# Reshaping a minibinder against a Fusobacterium DUF1971 protein

On this DUF1971 domain-containing protein from Fusobacterium, the binder covers a stretch where a strand runs into a loop and then a helix. The surface mixes nonpolar side chains with acidic residues and lysines.

The target sequence is: MFQSEQLPVNLKKIGETPIMSEKDILKEIVESHTSPKGKYGYLVIIEGTADFVWEDEPDKIYTADKHHPIVIFPERKHHVIITGPVKLKVEFYSDNIEFLSPDIEASASEVTAEKIKEKIDKGEA

The starting minibinder, 79 residues long, is: SKKDRAIKEKHLRQFFRENAARAQAVFRAQGAPAGLLKPSGVVNFKLFRRFLKNKTKRRAFLREFPNQQFLVMPWLKSQ

Modelled complex:
């Protein structure tokens, strides 16, 4: 099924992943994870299709394609399923411009190997 | 895994090819060795890892390139 959500109109783009294919998808996209409070994802399909699942609704499989992006709500555990040839990226949006500064500063202040793991587990990838 | 690391390094190579001048400016300002990044965008990953292990230098890089946190942080973890 296709998602019928739209990004809130007051959000600002704060970044994006590189464009990825089924052959070079980042592990963090296909592993279950959660975006932090106030940070939205936007799964954009450039070519092909992919599936998307909320972990709290495992029986509802959303299809994403060039005309049907996925809005990824903050604090909701999810993952992407690669089902075939695809080119995609994830764009990130927030209502708080300070996410660029505080997230980067917190990340920089916490770097040991173990603290890097903690940042990844919070869904910042 | 070595496969996941290679994928991240593929994306990092593409990033450096596209952003060599801006990245060089950050590295120069932070006193990085000249061999870390060639003007062509060819990166030395051993030197880049060493650079990013320094908190101040990593913070400067991620301030200029916040998108790269999604590659850099997991890539350091896989080292």
């Amino acid at each position: 099924m296709f998602q019928s959500e739209q990004l809130p109109v007051n959000l600002k783009k704060i970044g994006e992943t590189p464009i990825m294919s089924e052959k070079d998808i980042l592990k963090e996209i296909v592993e279950s994870h959660t975006s932090p409070k106030g940070k939205y994802g936007y799964l954009v399909i450039i070519e092909g299709t992919a599936d998307f699942v909320w972990e709290d609704e495992p029986d509802k499989i959303y299809t994403a394609d060039k005309h049907h992006p996925i809005v990824i709500f903050p604090e909701r555990k999810h993952h992407v399923i690669i089902t075939g040839p695809v080119k995609l990226k994830v764009e990130f949006y927030s209502d708080n411009i300070e996410f660029l500064s505080p997230d980067i500063e917190a990340s920089a202040s916490e770097v040991t190997a173990e603290k890097i793991k903690e940042k990844i587990d919070k869904g910042e990838a | 895994s070595k496969k996941d690391r290679a994928i991240k390094e593929k994306h990092l190579r593409q990033f450096f090819r596209e952003n060599a001048a801006r990245a060089q400016a950050v590295f120069r300002a932070q006193g990085a060795p000249a061999g870390l990044l060639k003007p062509s965008g060819v990166v030395n990953f051993k030197l880049f890892r060493r650079f990013l292990k320094n908190k101040t230098k990593r913070r400067a890089f991620l301030r200029e390139f916040p998108n790269q946190q999604f590659l850099v942080m997991p890539w350091l973890k896989s080292q």

The binder meets the target through its first and fourth helices. All structures here are predictions, and every effect on binding is computed from them, not measured. Each variant is built on the best design so far and compared with it. All substitutions are in the binder.

## Gln14→Arg and Pro74→Ala

Gln14, in helix 1, has no steady target contact, while Pro74, in helix 4, rests against the target's Glu28. With both replaced, predicted affinity is far higher, and this becomes the best design so far.

Arg14 and Ala74 only graze target Ile19 and Glu28, respectively. But the binder shifts: its Phe70 gains target Thr17 and Leu26, and its Arg59 reaches Asp103, while its Asn67 loses a hydrogen bond. Removing a proline may let helix 4 settle better, though neither substitution is tested alone.

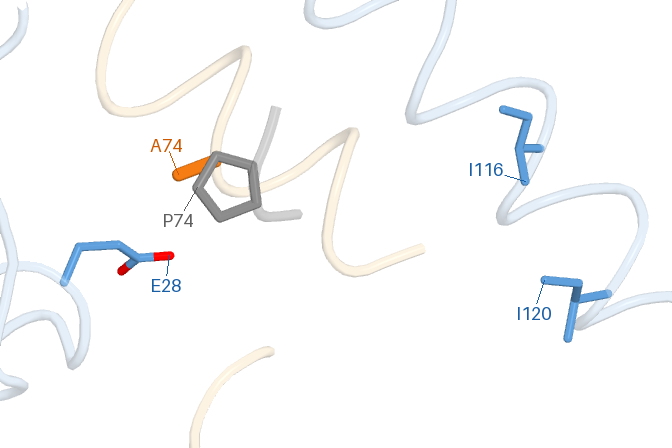
Pro74→Ala near target Glu28, Ile116 and Ile120, with the old side chain gray, the new one orange and target residues blue. The close-ups each come from a single predicted structure, whose polar contacts are dashed; the discussion ignores those that don't recur across predictions.

## Lys53→His

Lys53, in helix 2, makes no lasting contact with the target. Histidine is predicted to be tolerated, with no real gain, and is not kept. It also stays off the interface, which probably explains the indifference.

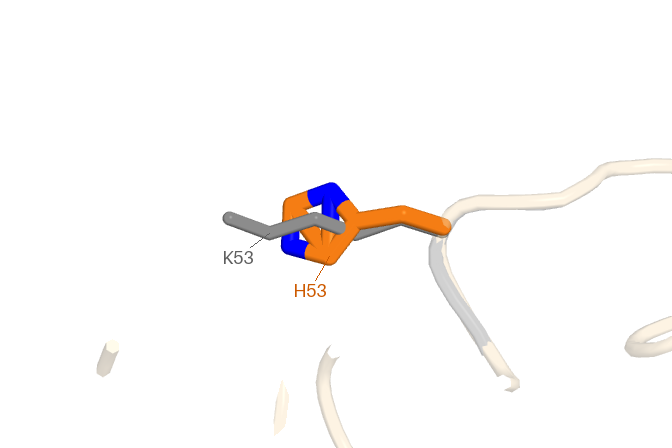
Lys53→His, with the old binder overlaid on the new pose and no target residue close enough to draw.

## Phe70→Tyr

Phe70, in helix 4, lies against target Thr17, Leu26, Glu28 and Phe92. The tyrosine variant is about as likely to bind, by the model, so phenylalanine stays. The new ring keeps Thr17, Leu26 and Phe92 but lets go of Glu28, suggesting that the site accepts a hydroxyl as long as the aromatic ring remains.

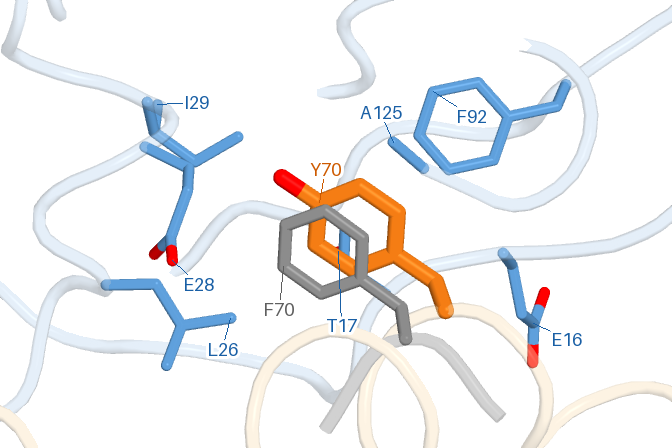
Phe70→Tyr among target Thr17, Leu26, Glu28 and Phe92.

## Ile7→Asn and Gln69→Tyr

Ile7, in helix 1, leans on target Asp24. Gln69, in helix 4, touches target Pro102 and hydrogen-bonds to its backbone. The double variant is a poorer predicted binder and is dropped.

Asn7 keeps Asp24 and adds a hydrogen bond to the target's Ile25 backbone, but Tyr69 has no steady partner. The binder's Asp4 also loses its salt bridge to Lys27, and its Leu71 leaves Leu26. These losses may outweigh the gains, and either substitution could be responsible.

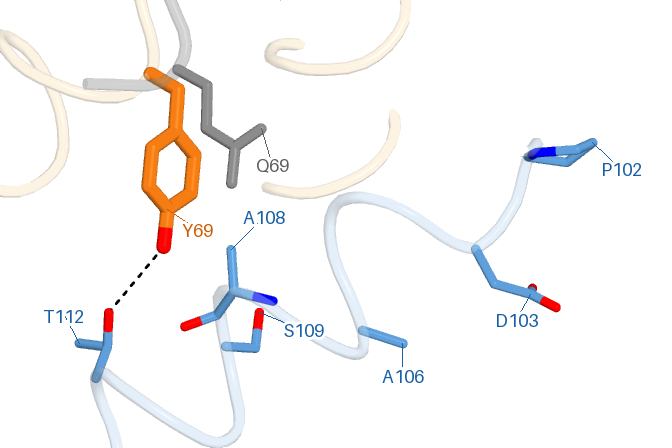
Gln69→Tyr near target Pro102 and Asp103.

## Gln30→Leu

Gln30 sits in helix 1, out of steady contact with the target. Leucine here is predicted to be advantageous and joins Arg14 and Ala74 in the best design so far.

Leu30 does not engage the target either, but the pose adjusts and the binder's Lys8 now lies against target Leu26. The benefit is presumably indirect, perhaps through better packing within the binder.

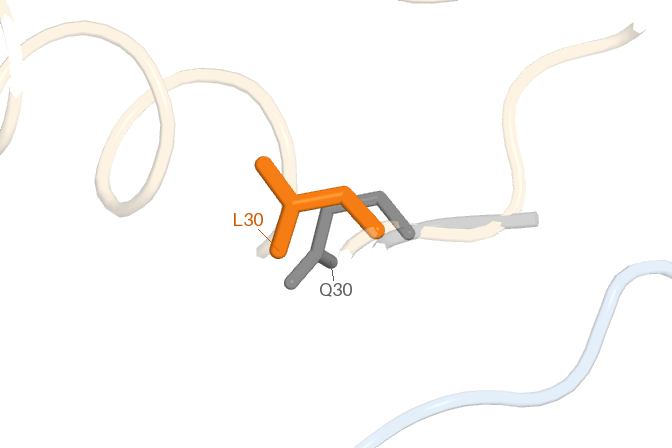
Gln30→Leu, with the old binder overlaid on the new pose and no target residue within drawing range.

## Asn54→Asp and Arg59→Asn

Neither Asn54, in a loop, nor Arg59, in helix 3, holds on to the target in the current pose. Predicted affinity is essentially unchanged, and the pair is left behind. Asn59 touches target Pro102 and hydrogen-bonds to Asp103, while Asp54 stays free. A new hydrogen bond need not help, since it often just replaces one to water.

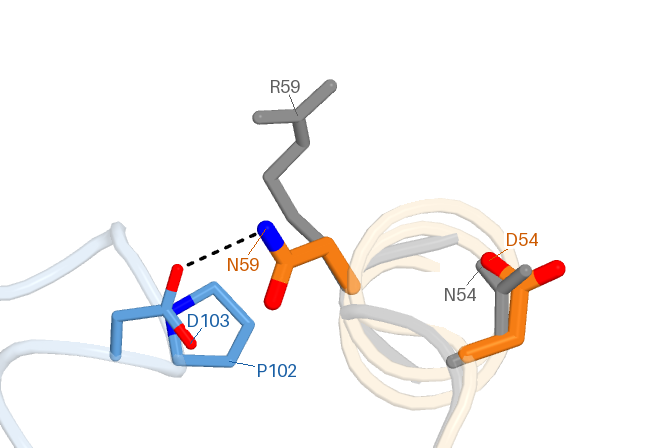
Arg59→Asn and Asn54→Asp with target Pro102 and Asp103, the old binder overlaid on the new pose.

## Arg49→Ala

Arg49, in helix 2, has no regular partner on the target. By the model, trimming it to alanine leaves binding about as likely, so arginine is retained. Ala49 is likewise unengaged. The binder's Lys8 slips off Leu26 as its Asp4 moves away from the like-charged Glu28, changes that may offset each other.

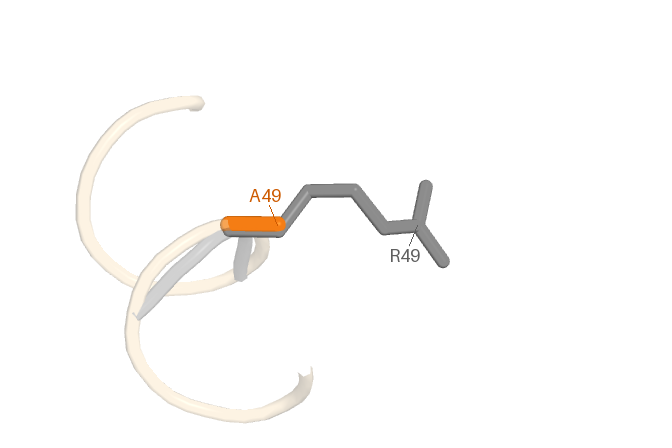
Arg49→Ala, with the old binder overlaid on the new pose and no target residue near enough to show.

## Arg22→Lys and Asn67→Gly

Arg22, in helix 1, is off the interface, whereas Asn67, in helix 4, rests on target Glu16. Together the substitutions are predicted to be damaging, and they are discarded.

Lys22 finds no partner, and Gly67 only brushes target Gly15 and Glu16. Glycine gives up side-chain contact and tends to loosen helices, making it the likelier cause, though this pair alone cannot settle that.

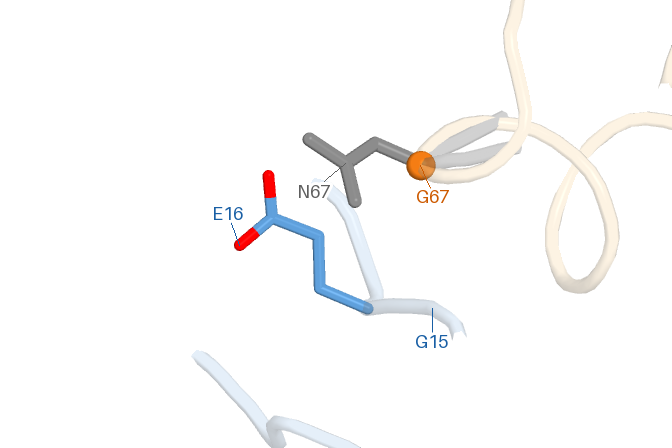
Asn67→Gly beside target Gly15 and Glu16, the old binder overlaid on the new pose.

## Ile7→Phe and Lys8→Glu

In helix 1, Ile7 touches target Asp24, and Lys8 lies along Leu26 while forming a salt bridge with Glu28. This variant is far less likely to bind, by the model, and is rejected.

It cannot be placed reliably on the target, so no new contacts can be read. Glu8 would plausibly repel Glu28, and the bulkier Phe7 might crowd the target loop.

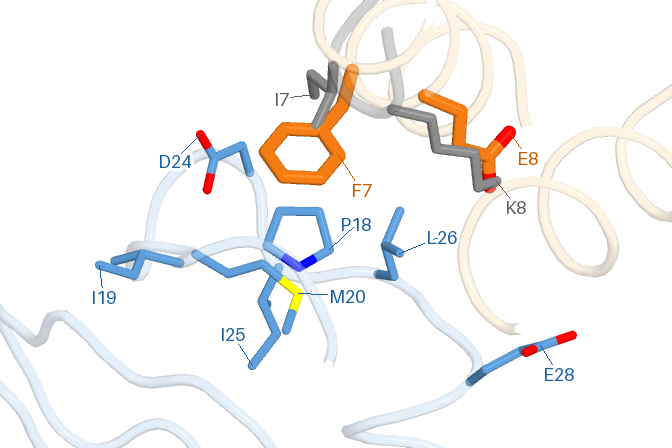
Ile7→Phe and Lys8→Glu near target Asp24, Leu26 and Glu28.

## Arg22→Lys

Here Arg22, which lacks a steady target contact, changes alone. Lysine is predicted to be tolerated but offers no reason to switch. It keeps the charge and stays off the target, which points to Gly67 as the source of the earlier pair's loss.

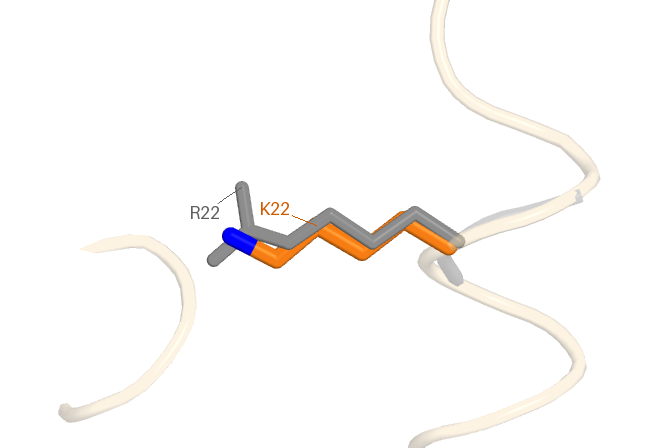
Arg22→Lys, with the old binder overlaid on the new pose and no target residue close enough to include.

## Asn54→Ser

The loop residue Asn54 has no lasting hold on the target. Predicted affinity stays level with serine, and asparagine remains. Ser54 is equally unengaged, so small polar residues seem interchangeable here.

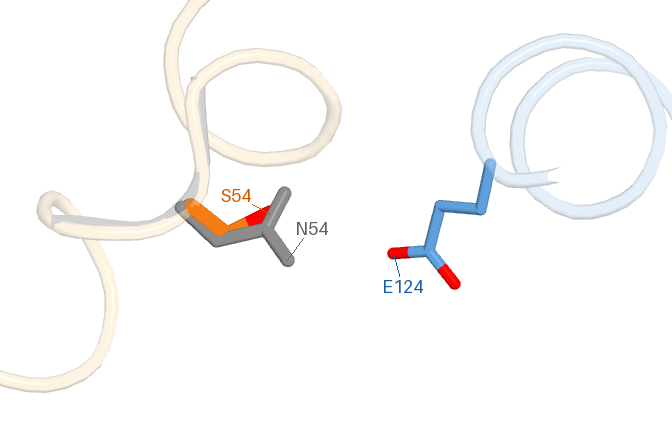
Asn54→Ser with target Glu124, the old binder overlaid on the new pose.

## Asn67→Lys

Asn67 sits against Glu16 on the target's strand. Lysine makes a far poorer predicted binder and is set aside.

Lys67 still touches Glu16, and their backbones form a hydrogen bond, but no salt bridge appears. Instead its charge lands near the target's Lys13, where repulsion is a likely cost. Together with the glycine result, this suggests the position suits a modest, uncharged side chain.

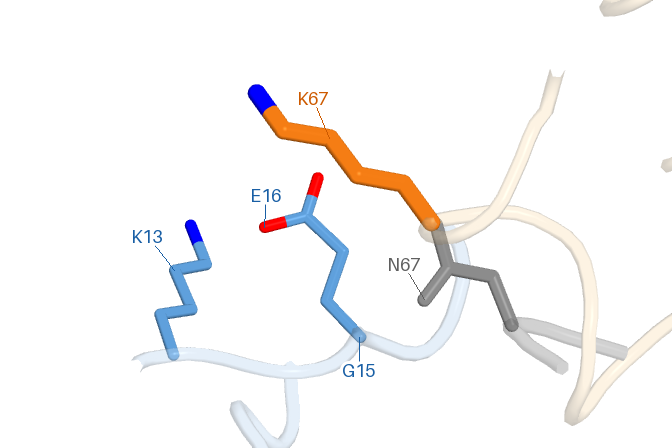
Asn67→Lys beside target Lys13, Gly15 and Glu16.

## Lys8→Gly and Asn54→Ile

Lys8 contacts target Leu26 and pairs with Glu28, while Asn54 has no steady partner. Predicted affinity is far lower with these substitutions, so neither is kept.

Gly8 loses the salt bridge and scarcely reaches Leu26, and Ile54 stays off the target. New contacts elsewhere, such as binder Ile7 with Leu26, do not compensate. Losing the lysine is the more plausible cause, since Asp and Ser were tolerated at position 54, but isoleucine there is untested alone.

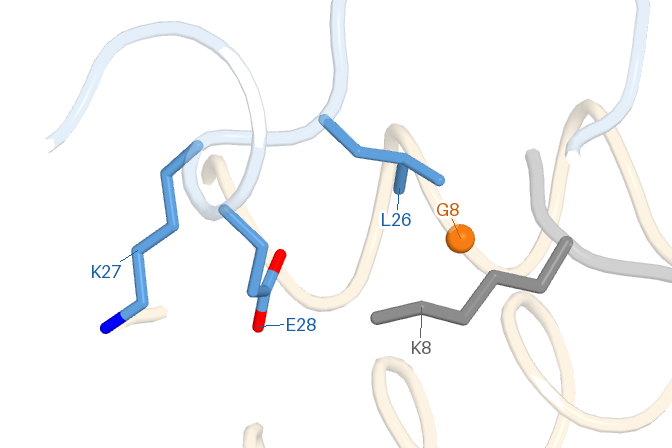
Lys8→Gly next to target Leu26, Lys27 and Glu28.

## Phe70→Arg

Phe70 nestles among target Thr17, Leu26, Glu28 and Phe92. Arginine is predicted to be severely damaging and is not adopted. The model finds no dependable placement for this binder. Since tyrosine was tolerated, the likely problem is trading an aromatic ring for a flexible, charged side chain on a partly nonpolar patch.

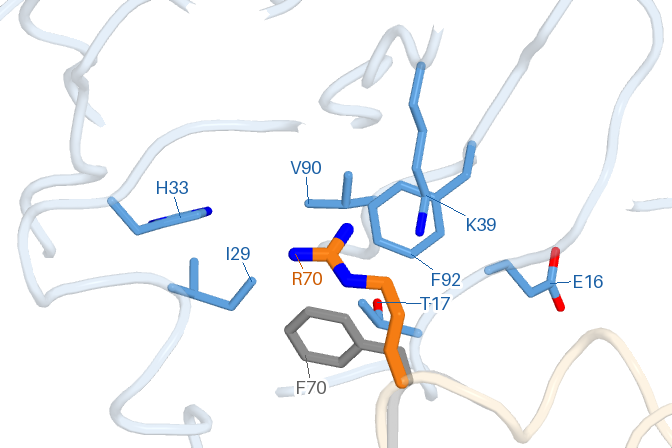
Phe70→Arg near target Thr17, Ile29 and Phe92, with the variant overlaid on the earlier design's pose.

## Lys53→Arg and Leu71→Phe

Lys53 is off the interface, while Leu71, in helix 4, touches target Pro18 and Leu26. By the model, the variant is much less likely to bind, and it goes no further.

Arg53 remains unengaged, and Phe71 keeps Pro18 but loses Leu26. A new salt bridge from binder Glu64 to target Lys117 does not make up the difference. The ring may fit poorly where leucine sat, although the pair leaves that uncertain.

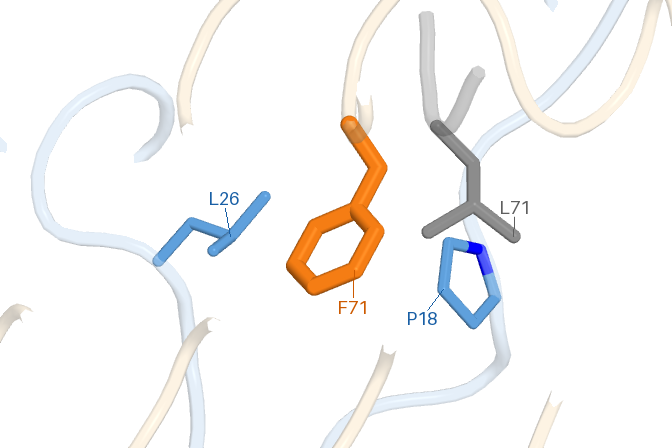
Leu71→Phe with target Pro18 and Leu26.

## Leu71→Tyr

Leu71, which spans target Pro18 and Leu26, now changes alone. The result is a much poorer predicted binder, so leucine stays. No trustworthy pose emerges. Both aromatic replacements appear in variants that fare badly, suggesting that this spot suits a smaller, branched side chain.

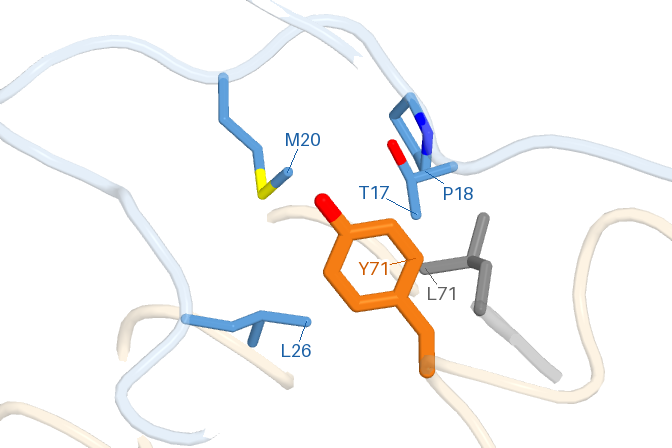
Leu71→Tyr among target Thr17, Pro18, Met20 and Leu26.

## Asp4→Glu

Asp4, in helix 1, touches target Lys27 but sits close to the like-charged Glu28. Glutamate leaves predicted affinity about the same and is not carried forward. The longer side chain forms a salt bridge with Lys27 but also approaches target Glu31, so attraction and repulsion may roughly cancel.

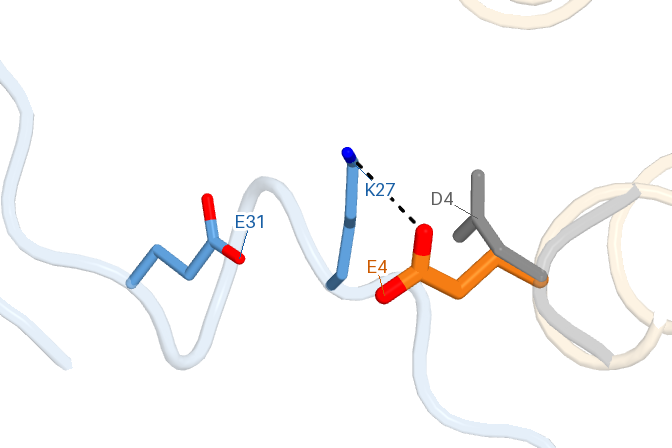
Asp4→Glu with target Lys27 and Glu31, the old binder overlaid on the new pose.

## What the predictions favor

The best design overall carries Gln14→Arg, Gln30→Leu and Pro74→Ala. It is a far better predicted binder than the start, with a confidently modelled interface.

Its sequence is: SKKDRAIKEKHLRRFFRENAARAQAVFRALGAPAGLLKPSGVVNFKLFRRFLKNKTKRRAFLREFPNQQFLVMAWLKSQ

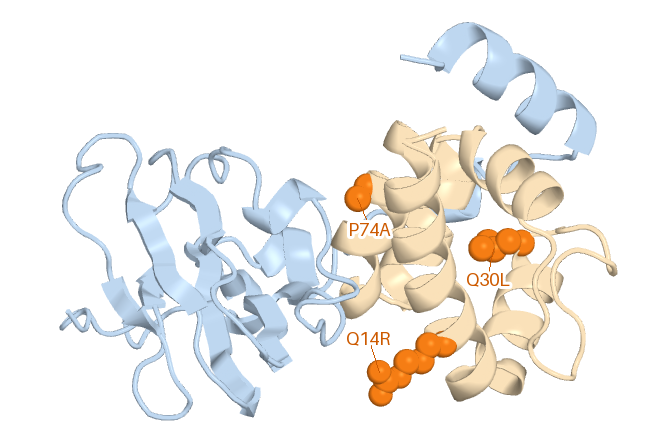
The final complex, with the target pale blue, the binder pale orange and side chains that differ from the start as orange spheres.

None of the retained residues makes a firm target contact, so they probably help by changing how the binder sits.

On helix 4, the predictions favor an aromatic ring at position 70, against target Thr17, Leu26 and Phe92. They favor leucine at 71, between Pro18 and Leu26, and a modest, neutral asparagine at 67, beside Glu16.

On helix 1, they favor keeping Lys8, which reaches both Leu26 and Glu28 on the target, though it was only changed alongside other residues. Either acidic residue serves at position 4, near Lys27. The binder's Ile7, Lys10 and His11 gather around target Asp24, with Lys10 forming a salt bridge and His11 bonding to the backbone and touching Pro18 and Met20. Lys10 and His11 were never varied.

The predictions argue against arginine at 70, tyrosine and probably phenylalanine at 71, lysine or glycine at 67, and probably any change that removes the positive charge at 8.